Designing a minibinder against a MAM domain-containing protein from Filarioidea

Target sequence: MFVTTSDLPPYSINETDSATASYNCTFGAPCRWFSEGTTPDRWLLAKGEPDPFLWLASMGTIQRPAEPFALIKLRGQQADRLISHKIHCQENTAILSFFYWIAGGANLEVCLISSVGKKFNCTAMLGTRSMPRKVLLPVPQIQEAFQIAIIPNIATGIVAIDNIEYDATPCRKVSAAASIPIVENEKISSFQVRQIENWS

Starting binder: NIIIRILLFFLQNSKDDRIRIILAMILKILIDEELKKVGDDDDEEKKELKYYMKETQEIASDMLFDAFNLNDKEKRRRRRRQ

Predicted starting complex, target first:
């Protein structure tokens, strides 16, 4: 009945098979998602089963993530982002999905991060009712390198995330010599949040 | 709702963790049921109930995370004792 926490395990950055590598993450093994930042509030790997009464009281549901899962405590200050490794290129529209639980004042947004580290195509804050929630987010076609960041708000509370899936088609070619600069502030086709509730 | 306010006062001021867990569970149930009864025309009561829910969930989430930290601290203490 005890939960332990540890840092998210590192993923090997020397892996050369990036074209076929998965960005899916159940947190059962090292994956391409990490806690980005130097803040005191960082994403942790949680193992074990939470106390069912505390979980129900905080999250409002008896449904719990399958261990291990990602966990962060928000303390009213800027927190680390849960961010993907660099995605070299994306052909066509992709679907990002994950389950999340939030308690207290916690909320999340999802942003794309350019190769120079700028946020673009951020969603609105996600929904806070009826935990857990499954998010399905269309990611527009992007012909250059980017990252996906799941970003907690400045608040007090707790966030749990599990089962990240990124269903995408990589581009056929990656040309390092012919990279085209990302056009800052150009409007990409509207990035809309679609949320599907699994227990309606 | 006077009952919700009284229970929240006790949740905020109680020092017994078991009582706090029970109060938080009762509050979430009561506030959820009251929110179902409130019509769209009663924005002030809806806002008040959402405030009570937010306060309840923050206290419960602190207790949940402290339970995680205690377990981690207990493992560190055992390793240091050798």
């Amino acid at each position: 009945m005890f939960v332990t926490t540890s840092d998210l395990p590192p993923y090997s950055i020397n892996e050369t098979d990036s074209a076929t590598a998965s960005y899916n993450c159940t947190f059962g093994a090292p994956c391409r998602w990490f806690s980005e930042g130097t803040t005191p509030d960082r994403w942790l790997l949680a193992k074990g089963e939470p106390d069912p009464f505390l979980w129900l009281a905080s999250m409002g549901t008896i449904q719990r993530p399958a261990e291990p899962f990602a966990l962060i405590k928000l303390r009213g200050q800027q927190a680390d982002r849960l961010i993907s490794h660099k995605i070299h290129c994306q052909e066509n529209t992709a679907i990002l999905s994950f389950f999340y639980w939030i308690a207290g004042g916690a909320n999340l947004e999802v942003c794309l991060i350019s190769s120079v580290g700028k946020k673009f195509n951020c969603t609105a804050m996600l929904g806070t009712r009826s935990m857990p929630r499954k998010v399905l987010l269309p990611v527009p076609q992007i012909q250059e390198a980017f990252q996906i960041a799941i970003i907690p708000n400045i608040a007090t509370g707790i966030v749990a995330i599990d089962n990240i899936e990124y269903d995408a088609t990589p581009c056929r070619k990656v040309s390092a010599a012919a990279s085209i600069p990302i056009v800052e502030n150009e409007k990409i086709s509207s990035f809309q949040v679609r949320q599907i509730e699994n227990w309606s | 709702n006077i009952i919700i306010r009284i229970l929240l006062f006790f949740l905020q001021n109680s020092k017994d963790d078991r009582i706090r867990i029970i109060l938080a569970m009762i509050l979430k149930i009561l506030i959820d049921e009251e929110l179902k009864k409130v019509g769209d025309d009663d924005d002030e009561e809806k806002k008040e109930l959402k405030y009570y829910m937010k306060e309840t969930q923050e206290i419960a989430s602190d207790m949940l995370f402290d339970a995680f930290n205690l377990n981690d601290k207990e493992k560190r203490r055992r390793r240091r004792r050798q």

All structures and changes in binding here are computed by a model, and none is measured.

1. With M25F+A60I+M63F+L64F, binding is predicted to be weaker than in the starting design, our first parent. The changes add hydrophobic bulk to the binder's second and third helices. Neither design settles into a reliable position on the target, so there are no contacts to explain the drop.

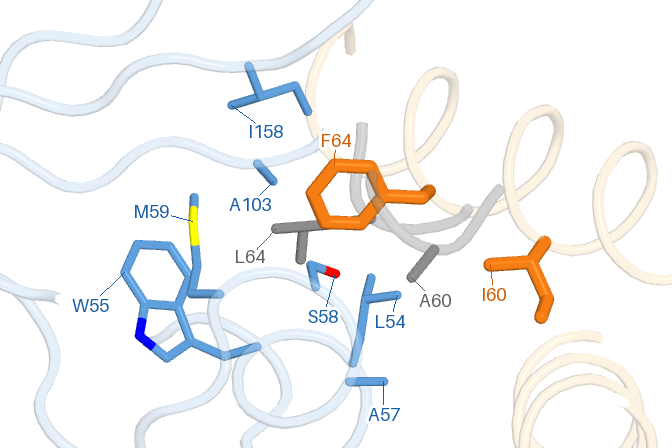
L64F and A60I near target L54, W55 and A57, with old side chains in gray, new ones in orange and target residues in blue. Only one of the repeated predictions is pictured each time, with dashes for its possible hydrogen bonds; only those that persist from model to model count as bonds in the text.

2. Set against the parent, M25F alone is predicted to bind about equally well. The new ring on helix 2 rests against target F53 and L56, a reasonable hydrophobic pairing, but it brings no clear gain and the methionine stays.

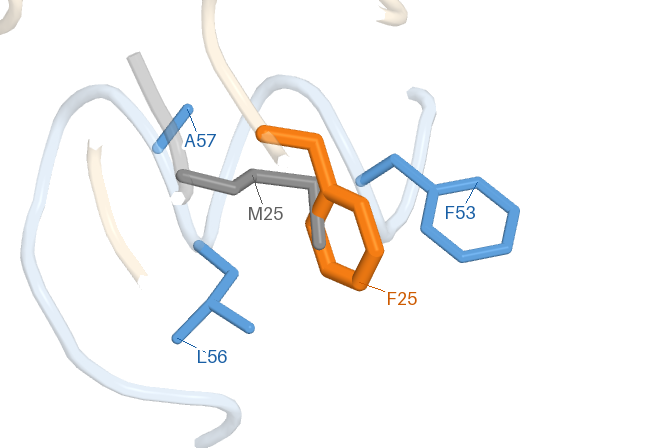
M25F beside target F53, L56 and A57.

3. When it comes to E58P, predicted binding gets worse. Proline lacks a backbone NH and may disrupt helix 3, though with both placements uncertain, that is only an inference.

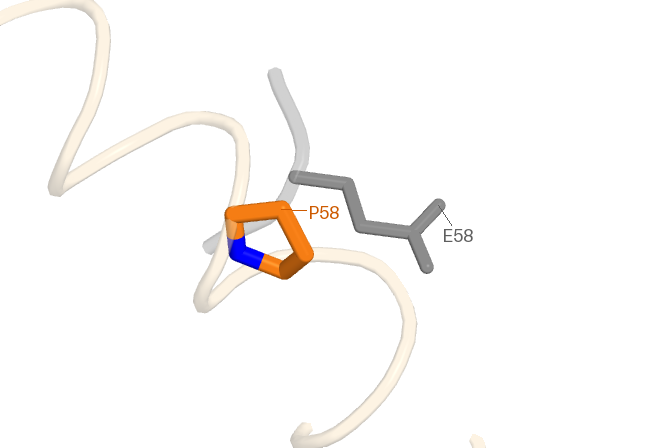
E58P, with the old binder laid onto the new pose and no target residue close enough to draw.

4. For I21Y+Q57H+S61W+F65L, the forecast is a decrease in binding. The variant adds rings to helices 2 and 3 and removes one at position 65. It still has no dependable pose, and no single change can take the blame.

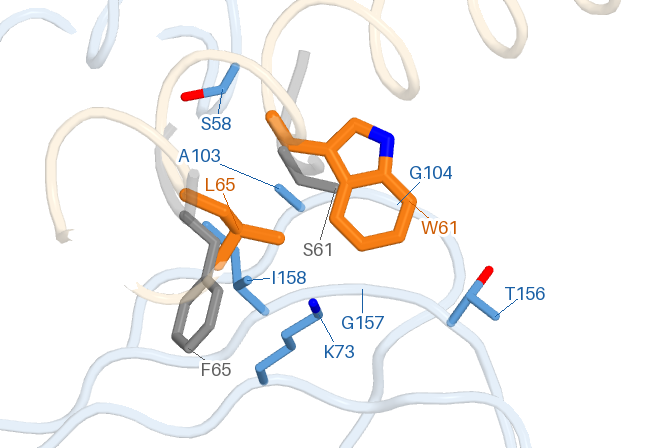
S61W and F65L near target S58, K73, A103 and I158.

5. The L64K variant is expected to bind less tightly than the parent. A charged side chain replaces a greasy one on helix 3, which would be costly if that position needs to be buried. The model offers no trustworthy contacts to check this against.

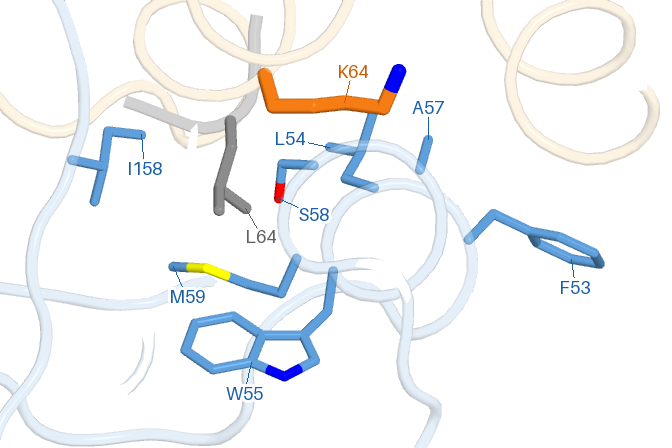
L64K near target F53, L54 and W55.

6. If S61P+L64F+A67V+N71Q were made, the model predicts that binding would suffer. The changes run along helix 3 into the following loop, and the pose remains unresolved. A proline within the helix is a plausible culprit, but it is not tested alone.

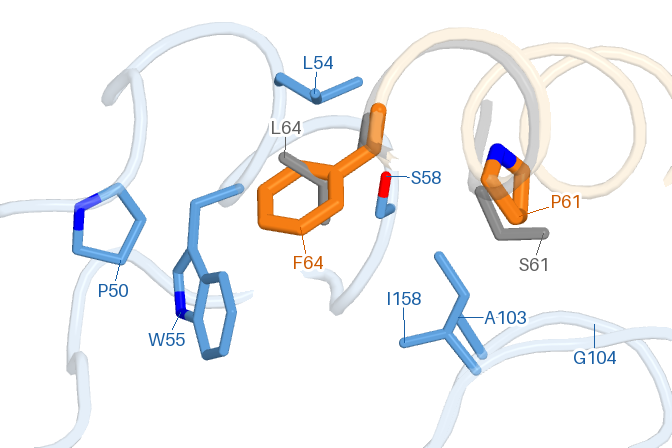
L64F and S61P near target L54, W55, S58 and I158.

7. Compared with the parent, F68Y comes out ahead in predicted binding. The binder now takes a definite position, with Y68 on helix 3 lying against target V3, T4, T5, A46 and L71. Tyrosine keeps the ring and adds a hydroxyl, which may suit a patch that mixes greasy and polar groups. This variant becomes the parent.

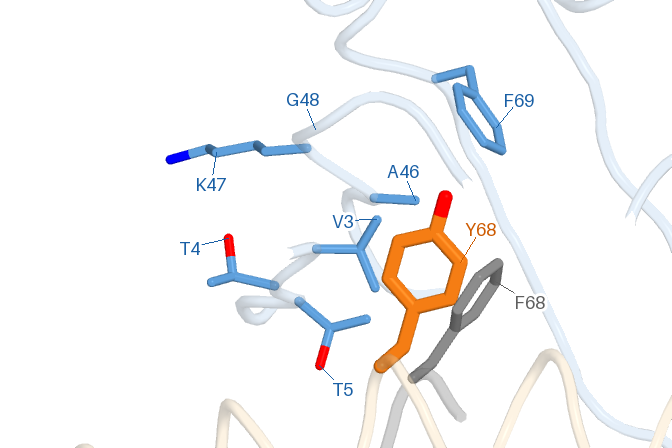
F68Y among target V3, T4, T5, A46 and G48.

8. With A67P+Y68F+K75R+R76M, modelled binding falls, and the defined pose is lost. In the parent, A67 only grazes target V3, K75 has no lasting partner, and R76 sits near the like charge of target R42. Any relief from removing that repulsion is probably outweighed by undoing the tyrosine and putting proline into helix 3.

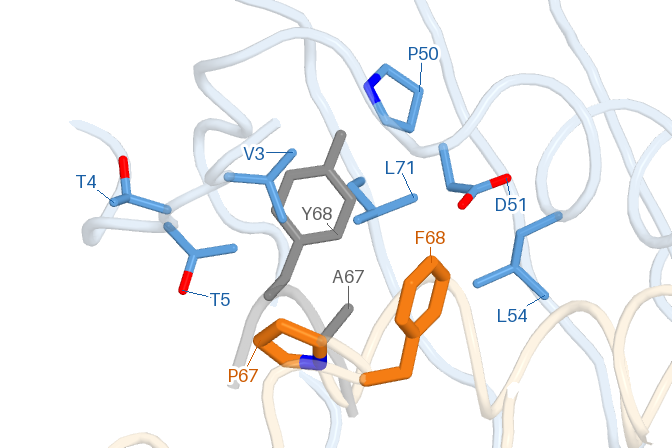
Y68F and A67P, laid onto the earlier design's pose, near target V3, T4, T5 and L71.

9. The predicted effect of F65Q is weaker binding. The parent's F65, on helix 3, nestles against target L44, L71, I158 and K73. Glutamine is a poor substitute on this largely hydrophobic strand surface, which likely explains why the binder no longer docks convincingly.

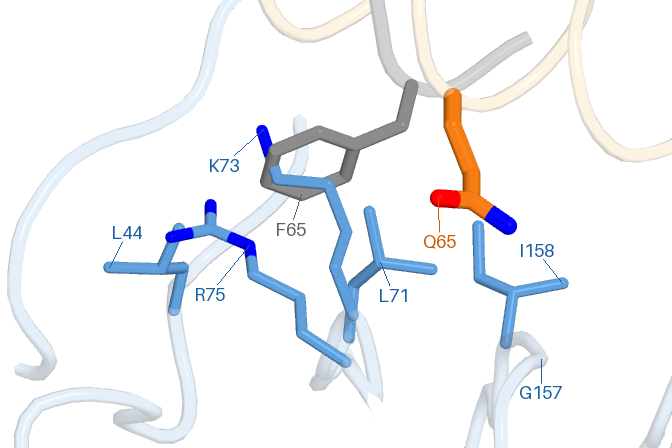
F65Q near target L44, L71, K73 and I158.

10. The D72Q variant is expected to bind about as well as the parent. On helix 4, the aspartate just brushes target T5, while glutamine forms a hydrogen bond with it. Such a bond may gain little over bonding to water, and the change is not kept.

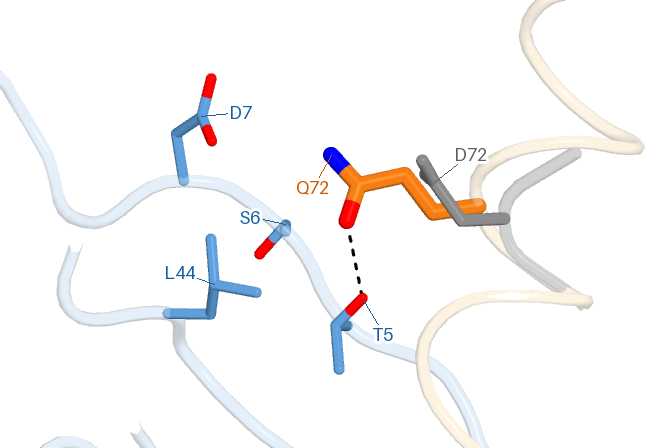
D72Q beside target T5, S6 and D7.

11. Making M25W+E58Y+D62S+Y68W would be expected to compromise binding. The variant alters M25 against target F53, the hydrogen bond from E58 to target T156, the salt bridge from D62 to target K73, and the tyrosine at 68. No credible pose remains, and lost polar pairs cannot be separated from added bulk as the cause.

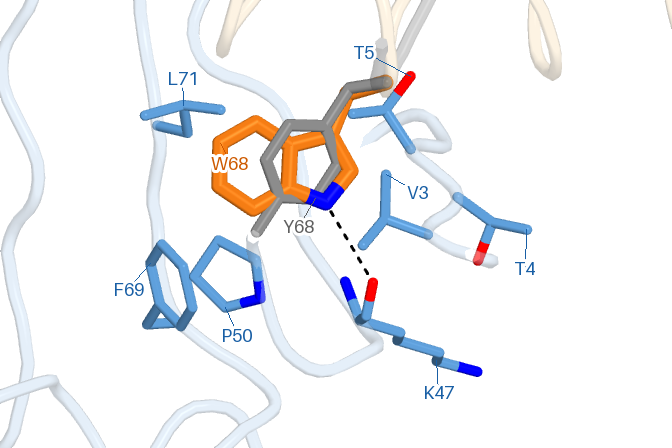
Y68W near target V3, T4, T5, P50 and L71.

12. Against the parent, S61F is predicted to be far superior. The small serine on helix 3 contacts only target I158, whereas phenylalanine also reaches target S58, A103, G104 and G157. Those small residues probably leave a hollow that a flat ring can fill. Elsewhere, binder I21, K28 and F65 pick up contacts with target D51, A57 and I72, respectively, while E58 loses its hydrogen bond to target T156. This is the new parent.

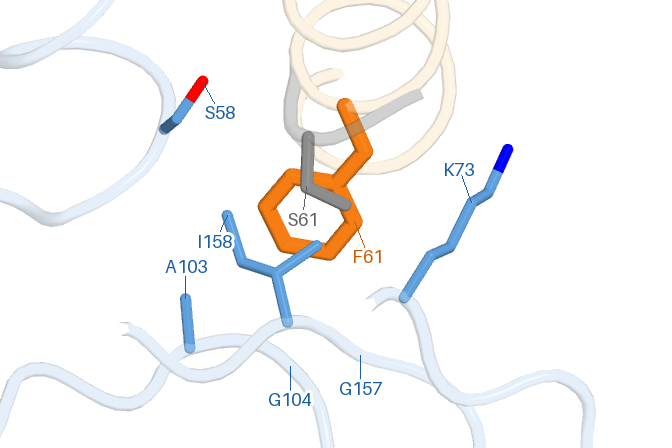
S61F among target S58, A103, G104, G157 and I158.

13. As for L64W, predicted binding gets much worse. The parent's L64 fits against L54 and W55 on a target helix, and with tryptophan the placement becomes unreliable. Together with the earlier lysine and phenylalanine variants, this suggests a site that suits a hydrophobic side chain of modest size.

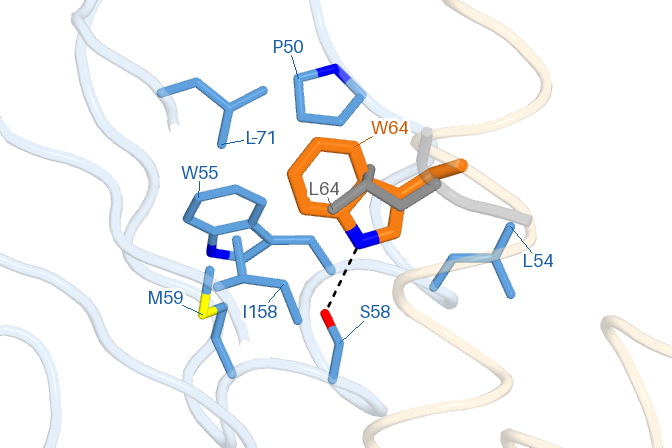
L64W near target P50, L54, W55 and L71.

14. For M25L+Q57Y+Y68V+N71M, the model predicts a large decrease in binding. In the parent, M25 meets target F53 and L56, Q57 skims target A57, S58 and G104, and N71 leans on target T4. Valine could hardly span Y68's patch of target T5, A46, F69 and L71, making it a likely, though unproven, reason the pose dissolves.

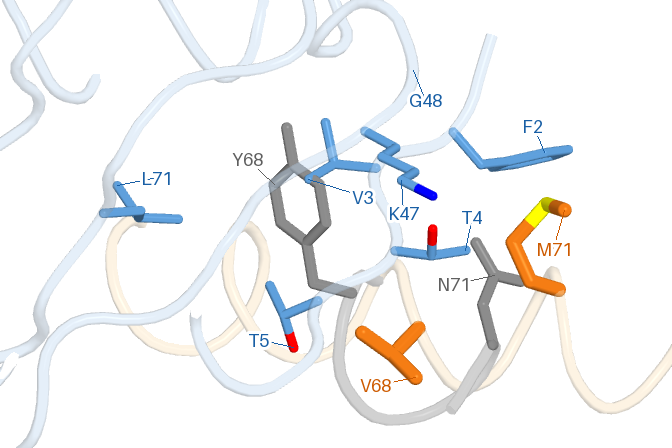
Y68V and N71M near target V3, T4, T5 and L71.

15. The N13R+R18K+A60L+D66E variant is predicted to bind more tightly than the parent. Of these positions, only 60, on helix 3, touches the target steadily, meeting target A57 as either alanine or leucine. The pose shifts: binder D17 and R20 reach target F53 and binder A24 reaches target L56, while I21 leaves target D51 and L54, and M25 leaves target F53. The larger leucine may prompt this, but nothing isolates it. All four changes carry forward.

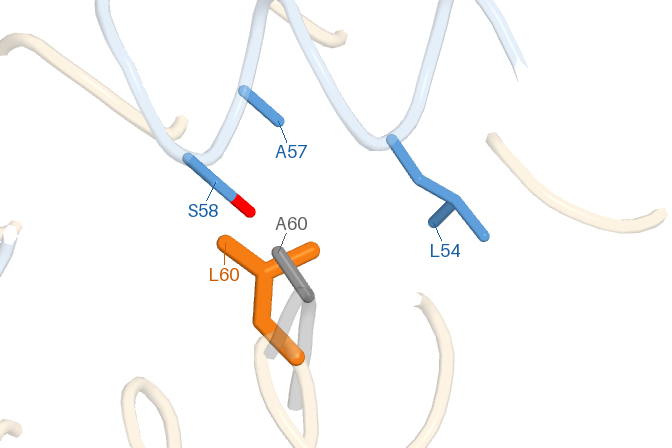
A60L beside target L54, A57 and S58.

16. If Q57E were made, predicted binding would be about the same. Either side chain on helix 3 makes only glancing contact with target G104, so the charge seems to matter little. The pose moves again, with I21 returning to target D51 and L54 and M25 meeting target A57, while D17, R20 and A24 lose their recent contacts. The parent stays.

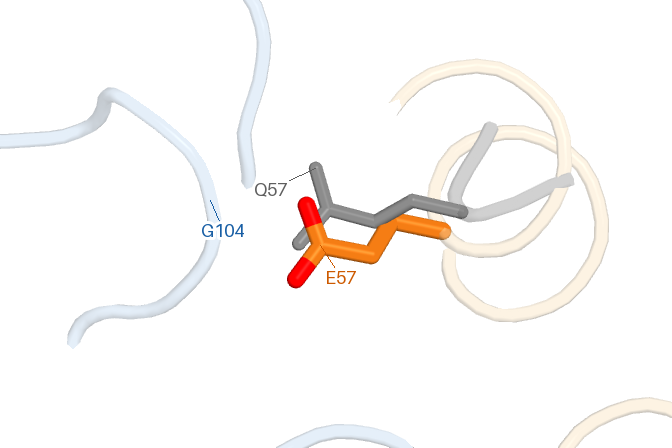
Q57E beside target G104.

The best design is variant 15, which carries N13R+R18K+A60L+S61F+D66E+F68Y. It has a confidently modelled interface and is predicted to bind far better than the start.

Final binder: NIIIRILLFFLQRSKDDKIRIILAMILKILIDEELKKVGDDDDEEKKELKYYMKETQEILFDMLFEAYNLNDKEKRRRRRRQ

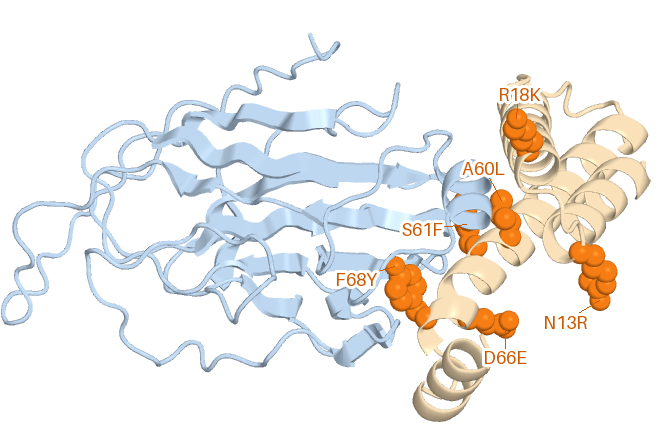
The final complex, with the target in pale blue, the binder in pale orange and side chains that differ from the start as orange spheres.

For this target, the predictions favor a row of aromatic and hydrophobic side chains along binder helix 3. Position 61 does best with phenylalanine, over target A103, G104, G157 and I158. Position 64 prefers leucine against target L54 and W55, and position 65 phenylalanine against target L71, I72, K73 and I158. Position 68 favors tyrosine, which lies between target V3, T4, T5, A46, P50 and L71 and, in the final model, hydrogen bonds to the backbone of target G48.

Around that core, binder L60 and M63 meet target A57 and L54, and helix 2 covers target F53, L56 and A57, with binder K28 bonding to the backbone of target S58. Polar partners complete the model: binder D62 pairs with target K73, binder K54 and E58 with target T156, and binder N69 with target T5. Their individual worth is unsettled, and the single changes at 25, 57 and 72 make little predicted difference.

The predictions argue against lysine or tryptophan at 64, glutamine at 65, and proline in helix 3. They also favor leaving Y68 in place, although every replacement for it comes bundled with other changes.